# Redesigning an antibody Fv against a heavy-metal-associated domain

The target is a heavy-metal-associated domain-containing protein from *Mucilaginibacter*.

Target sequence: MAASKTILFKTSMKCAGCVASVTPGLDALKEVRSWKADVSGAEKTLTVDAEETAIPIVVAVLEKVGFKAERIS

Starting Fv, with heavy (HC) and light (LC) chains each numbered sequentially: VH: QVQLQQSGAEVKKPGESLKISCEASGYDFTIYPIGWVRQMPGKGLEWMGIIDPGDSETRYSPPFQGQVTITADRSITTAYLEWSSLKASDTAMYYCARAGPALTGGYLDPWGQGTLVTVSS VL: DIQMTQSPDSLAVSLGERATINCESSQTLVSSQSDDNLLAWYQQKPGQPPKLLISWASDRASGVPDRFSGSGSGTSFTLTISSLQAEDVAVYYCQQYHSSPVTFGQGTRLEIK

Co-folded model of the target and the binder:
């Protein structure tokens, strides 16, 4: 089995429009098996099912459209 | 380890051409643009421009548009800064730095060690 | 272009005391996409390249001591060194990355009093 993990990010995305703006970039990542954003709570999160080698790439996708991302698990 | 290694110091005369290099290692070169920063002797930092090595798109700060050419070679993970005809006023330290993934620049980390260019008669 | 103005141009601070450097932008640095402030701080020691200290106005870069902190929002930002050490003698620059082209402040020289 591939060494895929559930990786949690804290992000600066604040609404559904923010999630829509990163969706094309995240969907294009072959290193990411699935992802889910949750911007409904106080902490805005992105959950990613991928290998740890994908962490810099996921961060770059968010930063490219103007959001920061920090792994928290 | 992410590193940027720049070519060595240059002593040139006005009118000569010059191409200095910035070799990147320790990351996927195509993800992050490379920016160039000038620092004239005793002066502050000046943004020159940026290249996205993934698609070779460039942007120049207005004072440098048409004055220098920024290029990259993905096969050797190297960015370049080039003058076709140096002026004495080009005497400065030149840094490359890894920028954020957007061509608007982002914050710069890491920086190269710098290339001193001296242009004098 | 967004103008970045630092104050003071230079300051001298006694060892162990607090140093405060201000940076003001001609336009807001708050992201149109988020609440983030798109500002960085750099330290440049003599004969060395600049080194990233702070990104996103307040996030310390890896390996940067806790005595460095960034604060502020909108158009007004502050770099604070809570207890000055001898190795903190340098020129400090702010930099905006809100709008192209990237611009830097003019620099603030910090010395030991």
């Amino acid at each position: 089995m591939a060494a895929s993990k559930t990786i949690l990010f804290k992000t600066s995305m604040k609404c559904a429009g923010c999630v829509a703006s990163v969706t094309p970039g995240l969907d294009a990542l072959k290193e990411v098996r699935s992802w889910k954003a949750d911007v409904s709570g106080a902490e805005k999160t992105l959950t990613v099912d991928a290998e740890e080698t994908a962490i810099p790439i996921v961060v770059a996708v968010l930063e490219k459209v103007g959001f920061k991302a920090e792994r928290i698990s | 380890q992410v590193q940027l290694q720049q070519s060595g110091a240059e002593v040139k005369k006005p009118g000569e051409s010059l191409k200095i290099s910035c070799e990147a290692s320790g990351y996927d070169f195509t993800i992050y643009p490379i920016g160039w920063v000038r620092q004239m002797p005793g002066k502050g930092l000046e943004w020159m421009g940026i290249i996205d090595p993934g698609d070779s798109e460039t942007r120049y700060s207005p004072p440098f548009q048409g004055q220098v050419t920024i290029t990259a070679d993905r096969s050797i993970t190297t960015a370049y800064l080039e003058w076709s005809s140096l002026k004495a006023s080009d005497t400065a330290m030149y840094y490359c730095a890894r920028a954020g993934p957007a061509l608007t620049g982002g914050y710069l980390d890491p920086w190269g060690q710098g290339t001193l260019v001296t242009v004098s008669s | 272009d967004i103008q970045m103005t630092q104050s003071p141009d230079s300051l001298a601070v006694s060892l162990g005391e607090r140093a405060t450097i201000n940076c003001e932008s001609s336009q807001t640095l708050v992201s149109s996409q988020s609440d983030d402030n798109l500002l960085a701080w750099y330290q440049q020691k003599p004969g060395q390249p600049p080194k990233l200290l702070i990104s996103w106005a307040s996030d310390r870069a890896s390996g940067v001591p806790d005595r460095f902190s960034g604060s502020g929002s909108g158009t007004s930002f502050t770099l604070t060194i809570s207890s000055l050490q001898a190795e903190d003698v340098a020129v400090y620059y702010c930099q905006q990355y809100h709008s192209s082209p990237v611009t830097f402040g003019q620099g603030t020289r910090l010395e030991i009093k």

All structures and binding effects here are computed, so experiments might show something different.

## Mutant 1

With LC Asp35Pro/Asp59Gln, the binder's hold is predicted to loosen sharply. These aspartates, in CDR-L1 and CDR-L2, form salt bridges with target Lys14 and Lys68, respectively. Both charges go and proline constrains the backbone, plausible costs, although the mutant cannot be placed reliably on the target.

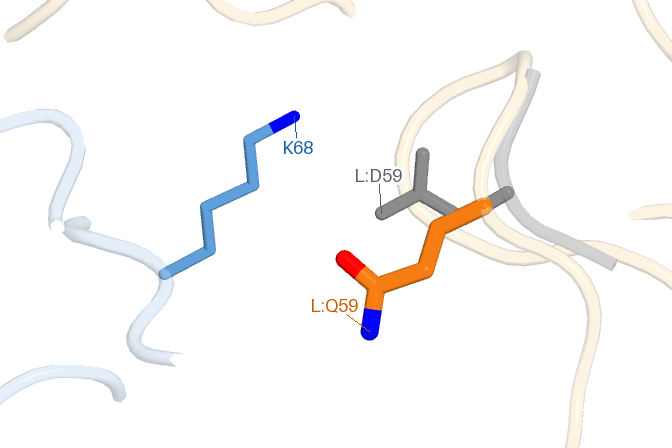
LC Asp59Gln beside target Lys68, with the old side chain gray, the new one orange and target residues blue. Throughout, dashed lines are the polar contacts of just the one model drawn; the text follows the consensus of the predictions, so the two can differ.

## Mutant 2

LC Ser34Arg/Asp36Glu likely disfavors complex formation strongly. In the parent sequence, LC Ser34 rests against target Ser12 and Phe67, while LC Asp36 hydrogen-bonds to that serine and touches target Lys68. Longer side chains may crowd these target loops, but the new geometry is uncertain.

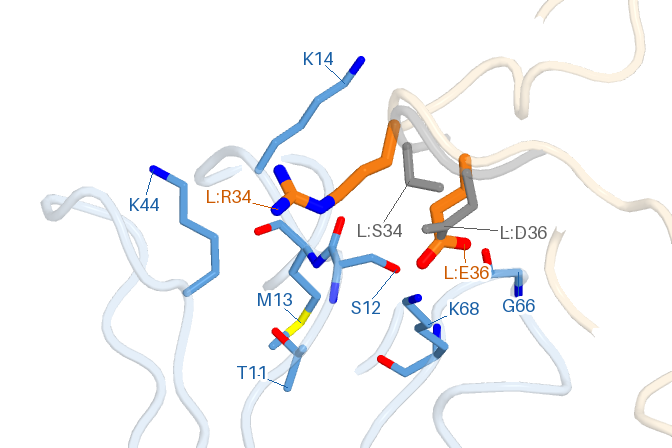
LC Ser34Arg/Asp36Glu, overlaid on the earlier pose, near target Ser12, Lys14 and Lys68.

## Mutant 3

HC Thr30Leu/Pro101Met seems favorable to predicted binding and becomes the parent sequence. In CDR-H1, Leu30 grazes target Lys64, where threonine makes no lasting contact. In CDR-H3, Pro101 lies against the target helix at Ala60, Glu63 and Lys64, whereas methionine meets target Gly66 in the following loop.

Target Lys64 also gains a salt bridge with HC Asp52 and hydrogen bonds with the backbones of HC Ile31 and Gly100. Removing proline may let CDR-H3 settle differently, though neither change is tested alone.

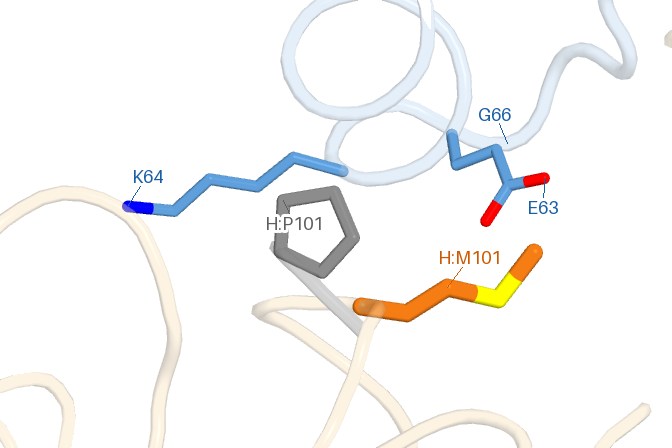
HC Pro101Met near target Glu63, Lys64 and Gly66, with the old binder overlaid on the new pose.

## Mutant 4

Predicted binding with HC Asp52Trp/LC Asp36Gly worsens greatly. The changes remove the CDR-H2 carboxylate paired with target Lys64 and the CDR-L1 side chain bonded to target Ser12. Either loss could matter, and no dependable bound structure emerges.

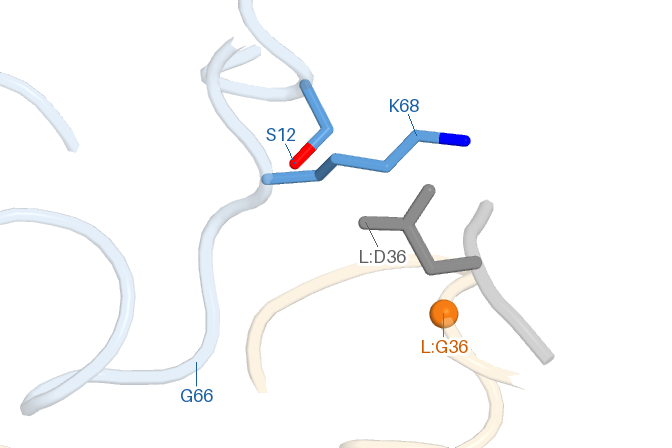
LC Asp36Gly near target Ser12, Gly66 and Lys68.

## Mutant 5

With HC Ala102Trp/LC Asp36Trp, the modelled grip weakens severely. HC Ala102 sits against target Lys64, their backbones hydrogen-bonded, and LC Asp36 bonds to target Ser12. Indole rings may be too bulky for such close approaches, though the mutant's placement is unresolved.

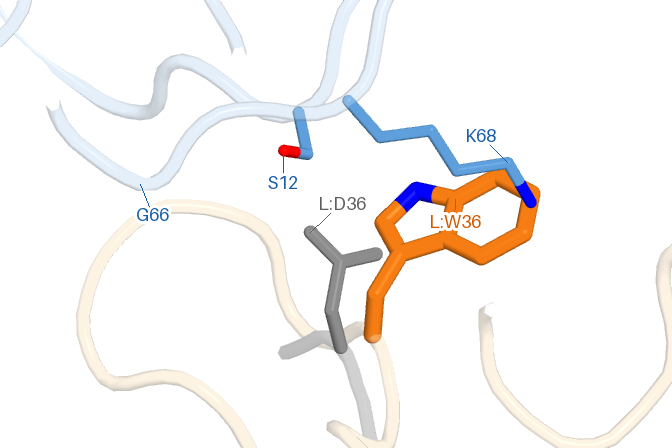
LC Asp36Trp, overlaid on the earlier pose, near target Ser12, Gly66 and Lys68.

## Mutant 6

LC Asp36Asn/Asp59Gln is expected to disfavor complex formation heavily. Amides replace the carboxylates that engage target Ser12 and Lys68, and no convincing binding mode remains. Since amides can still hydrogen-bond, negative charge probably matters at one or both positions.

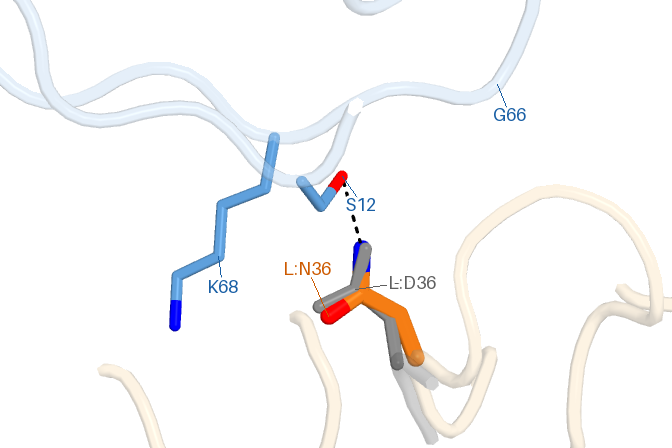
LC Asp36Asn near target Ser12, Gly66 and Lys68.

## Mutant 7

LC Asp36Met alone appears very unfavorable to predicted binding. Methionine lies against target Ser12 and Lys68 but gives up the hydrogen bond to the serine. Elsewhere, LC Trp56 loses its hydrogen bond to target Glu63, and LC Asp35 gains packing against target Lys14. Nonpolar contact seems a poor substitute for this aspartate.

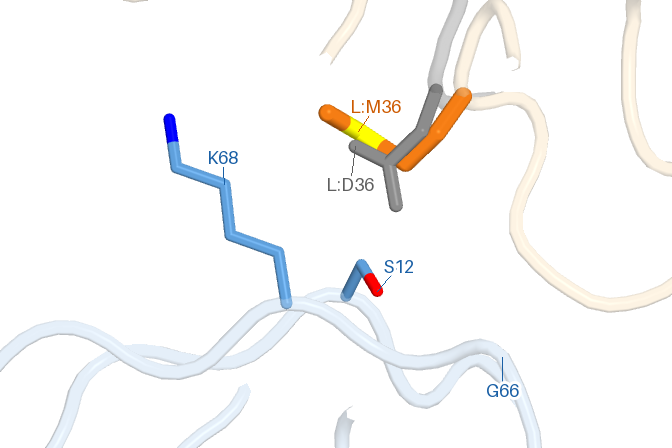
LC Asp36Met near target Ser12, Gly66 and Lys68.

## Mutant 8

Computed binding with HC Ala102Gln/LC Gln33Met worsens markedly. The alanine against target Lys64 becomes longer and polar, while the glutamine against target Phe67 loses its amide. Without a trustworthy complex, crowding and lost polarity both remain possible explanations.

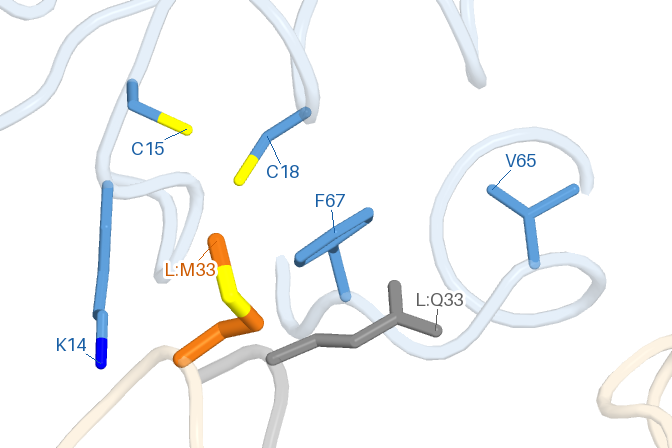
LC Gln33Met, overlaid on the earlier pose, near target Cys18, Val65 and Phe67.

## Mutant 9

With HC Gly100Leu/Ala102Ser, the hold is expected to loosen greatly. Both original CDR-H3 residues make main-chain hydrogen bonds with the backbone of target Lys64. Leucine might obstruct a conformation that glycine allows, but the serine could contribute, and the bound arrangement is unclear.

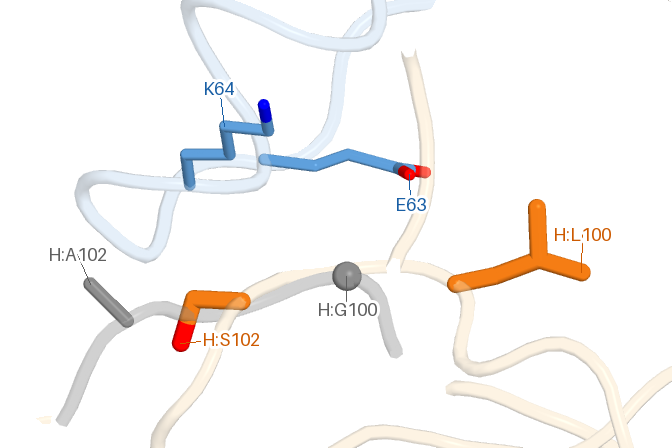
HC Gly100Leu/Ala102Ser near target Glu63 and Lys64.

## Mutant 10

HC Tyr32Met likely leaves complex formation about the same and is not kept. Like tyrosine, methionine in CDR-H1 covers target Ala60, so the aromatic ring seems dispensable. The LC Trp56 and Asp35 contacts shift just as in mutant 7, suggesting that the penalty there comes mainly from losing LC Asp36 itself.

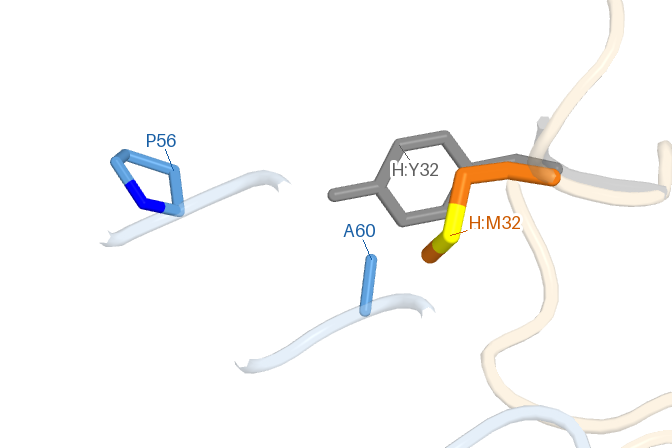
HC Tyr32Met near target Pro56 and Ala60.

## Mutant 11

HC Ala102Val seems inconsequential for predicted binding, and alanine stays. Valine maintains neither the packing nor the backbone hydrogen bond with target Lys64. Those contacts therefore look expendable, which cautions against blaming this position for mutants 5, 8 and 9.

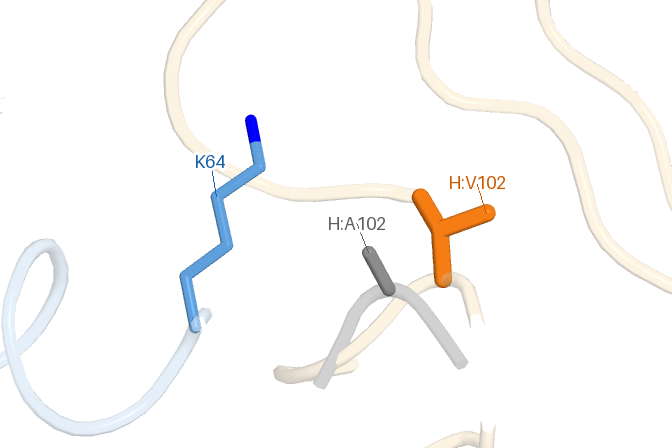
HC Ala102Val beside target Lys64.

## Mutant 12

Modelled binding with LC Ser34Gly/Asp35Tyr deteriorates sharply. Glycine removes the side chain lying against target Ser12 and Phe67, and tyrosine cannot replace the salt bridge to target Lys14. CDR-L1 may lose its footing, as no well-defined complex results.

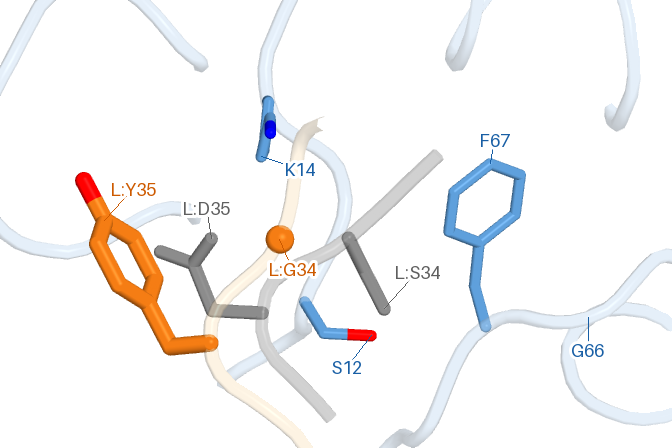
LC Ser34Gly/Asp35Tyr, overlaid on the earlier pose, near target Ser12, Lys14 and Phe67.

## Mutant 13

With HC Asp52Trp/LC Ser34Ile, the predicted hold becomes far weaker. Tryptophan removes the charge paired with target Lys64, while isoleucine adds branched bulk where serine meets target Ser12 and Phe67. Either could be responsible, and the mutant's orientation is too uncertain to say which.

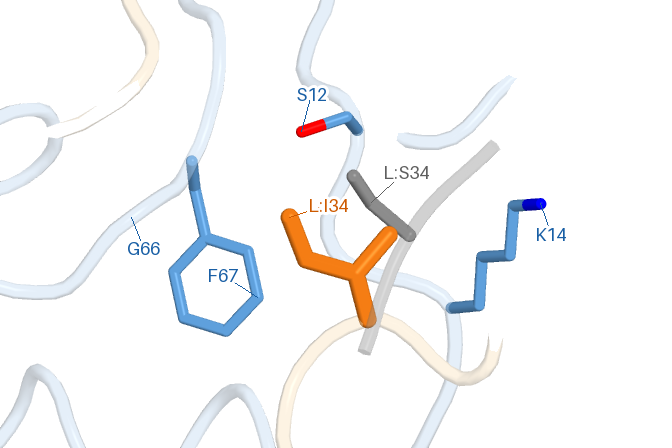
LC Ser34Ile near target Ser12, Lys14 and Phe67.

## Mutant 14

HC Pro33Val likely favors complex formation and joins the parent sequence. Both residues only brush target Lys64, so the contacts do not explain the gain. Releasing proline's constraint on the CDR-H1 backbone is one possibility.

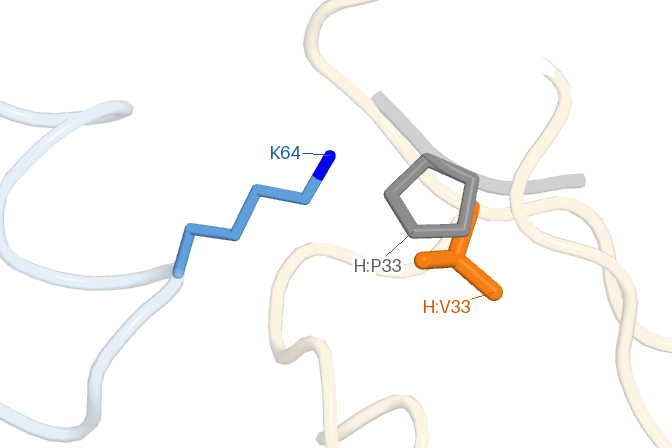
HC Pro33Val beside target Lys64.

## Mutant 15

LC Ser34Asp/Asp35Asn appears highly unfavorable to computed binding. LC Asp34 still touches target Ser12 and adds a hydrogen bond to it, but loses contact with target Phe67. LC Asn35 reduces the salt bridge with target Lys14 to a hydrogen bond. The loop's net charge is unchanged, so exactly where the charge sits may matter.

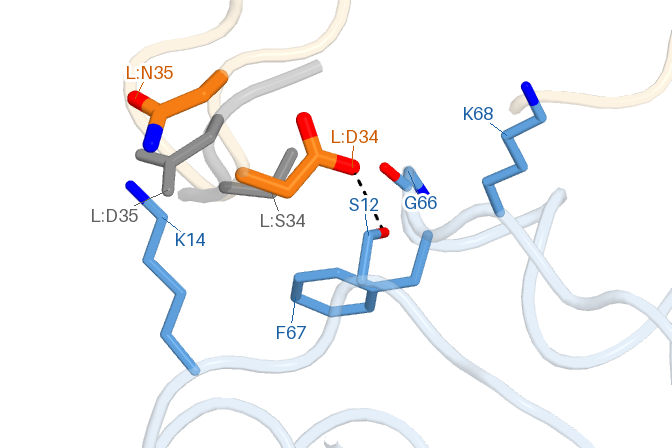
LC Ser34Asp/Asp35Asn near target Ser12, Lys14 and Phe67.

## Mutant 16

Predicted binding with HC Val33Asp/LC Ser58Asp improves, and both changes enter the parent sequence. Where valine only skims target Lys64, HC Asp33 forms a salt bridge, taking over from HC Asp52. In CDR-L2, Asp58 replaces a serine with no persistent contact and pairs with target Lys68, against which LC Asp59 now packs. Well-placed carboxylates beside these lysines probably explain the gain, though their shares cannot be separated.

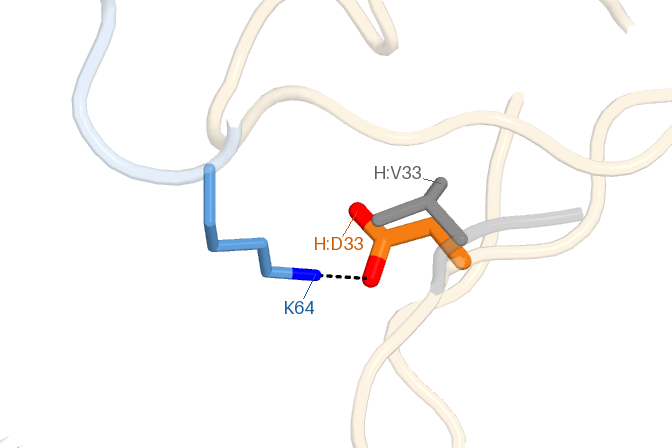
HC Val33Asp beside target Lys64.

## Mutant 17

With HC Arg98Leu, the modelled grip stays much the same, and arginine is retained. Neither residue, at the base of CDR-H3, consistently reaches the target. Removing positive charge outside the contact surface apparently offers little.

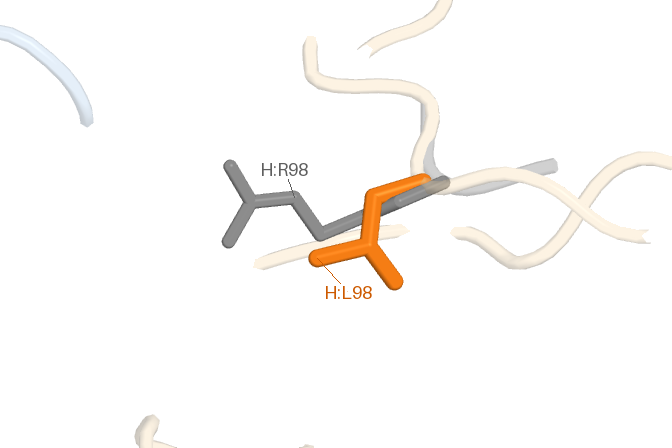
HC Arg98Leu, with no target residue close enough to be drawn.

## Mutant 18

HC Met101His/LC Asp36His likely disfavors complex formation severely. Imidazole rings replace the flexible methionine against target Gly66 and the carboxylate bonded to target Ser12, leaving no credible bound geometry. Given mutant 7, losing the aspartate may be enough.

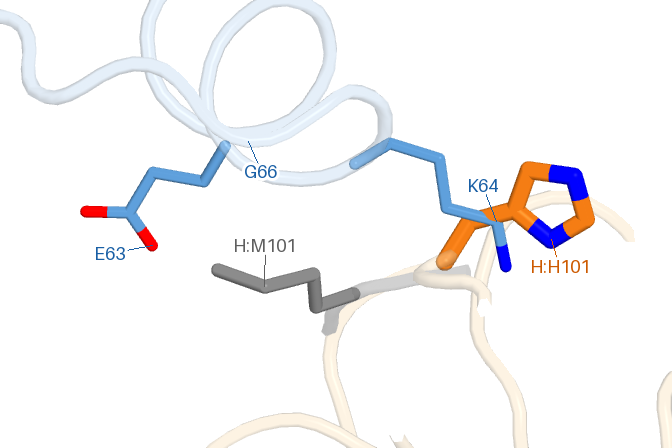
HC Met101His, overlaid on the earlier pose, near target Glu63, Lys64 and Gly66.

## The resulting design

The best design is mutant 16, carrying HC Thr30Leu/Pro33Asp/Pro101Met and LC Ser58Asp. Its predicted binding is far better than the starting design's, with moderate confidence in the modelled interface.

Final sequence: VH: QVQLQQSGAEVKKPGESLKISCEASGYDFLIYDIGWVRQMPGKGLEWMGIIDPGDSETRYSPPFQGQVTITADRSITTAYLEWSSLKASDTAMYYCARAGMALTGGYLDPWGQGTLVTVSS VL: DIQMTQSPDSLAVSLGERATINCESSQTLVSSQSDDNLLAWYQQKPGQPPKLLISWADDRASGVPDRFSGSGSGTSFTLTISSLQAEDVAVYYCQQYHSSPVTFGQGTRLEIK

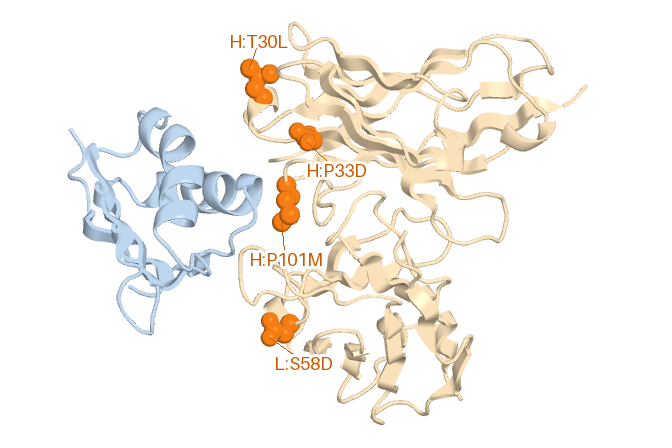
The final complex, with the target pale blue, the binder pale orange and side chains that differ from the start as orange spheres.

## What this target wants

The predictions favor carboxylates placed against the target's lysines: HC Asp33 at Lys64, LC Asp35 at Lys14 and LC Asp58 at Lys68. They also favor keeping LC Asp36 bonded to target Ser12, since every mutant replacing it fares far worse.

Around these charges, the favored design sets LC Gln33 and small LC Ser34 against target Phe67, and hydrogen-bonding aromatics, HC Tyr107 and LC Trp56, against target Glu63. Flexible HC Met101 covers target Gly66, while the backbones of HC Ile31, Gly100 and Ala102 hold target Lys64.

HC positions 32, 98 and 102 tolerate methionine, leucine and valine, respectively, without clear gain. Above all, the predictions argue against neutralizing, relocating or crowding the acidic side chains of CDR-L1, although most of that evidence comes from paired changes.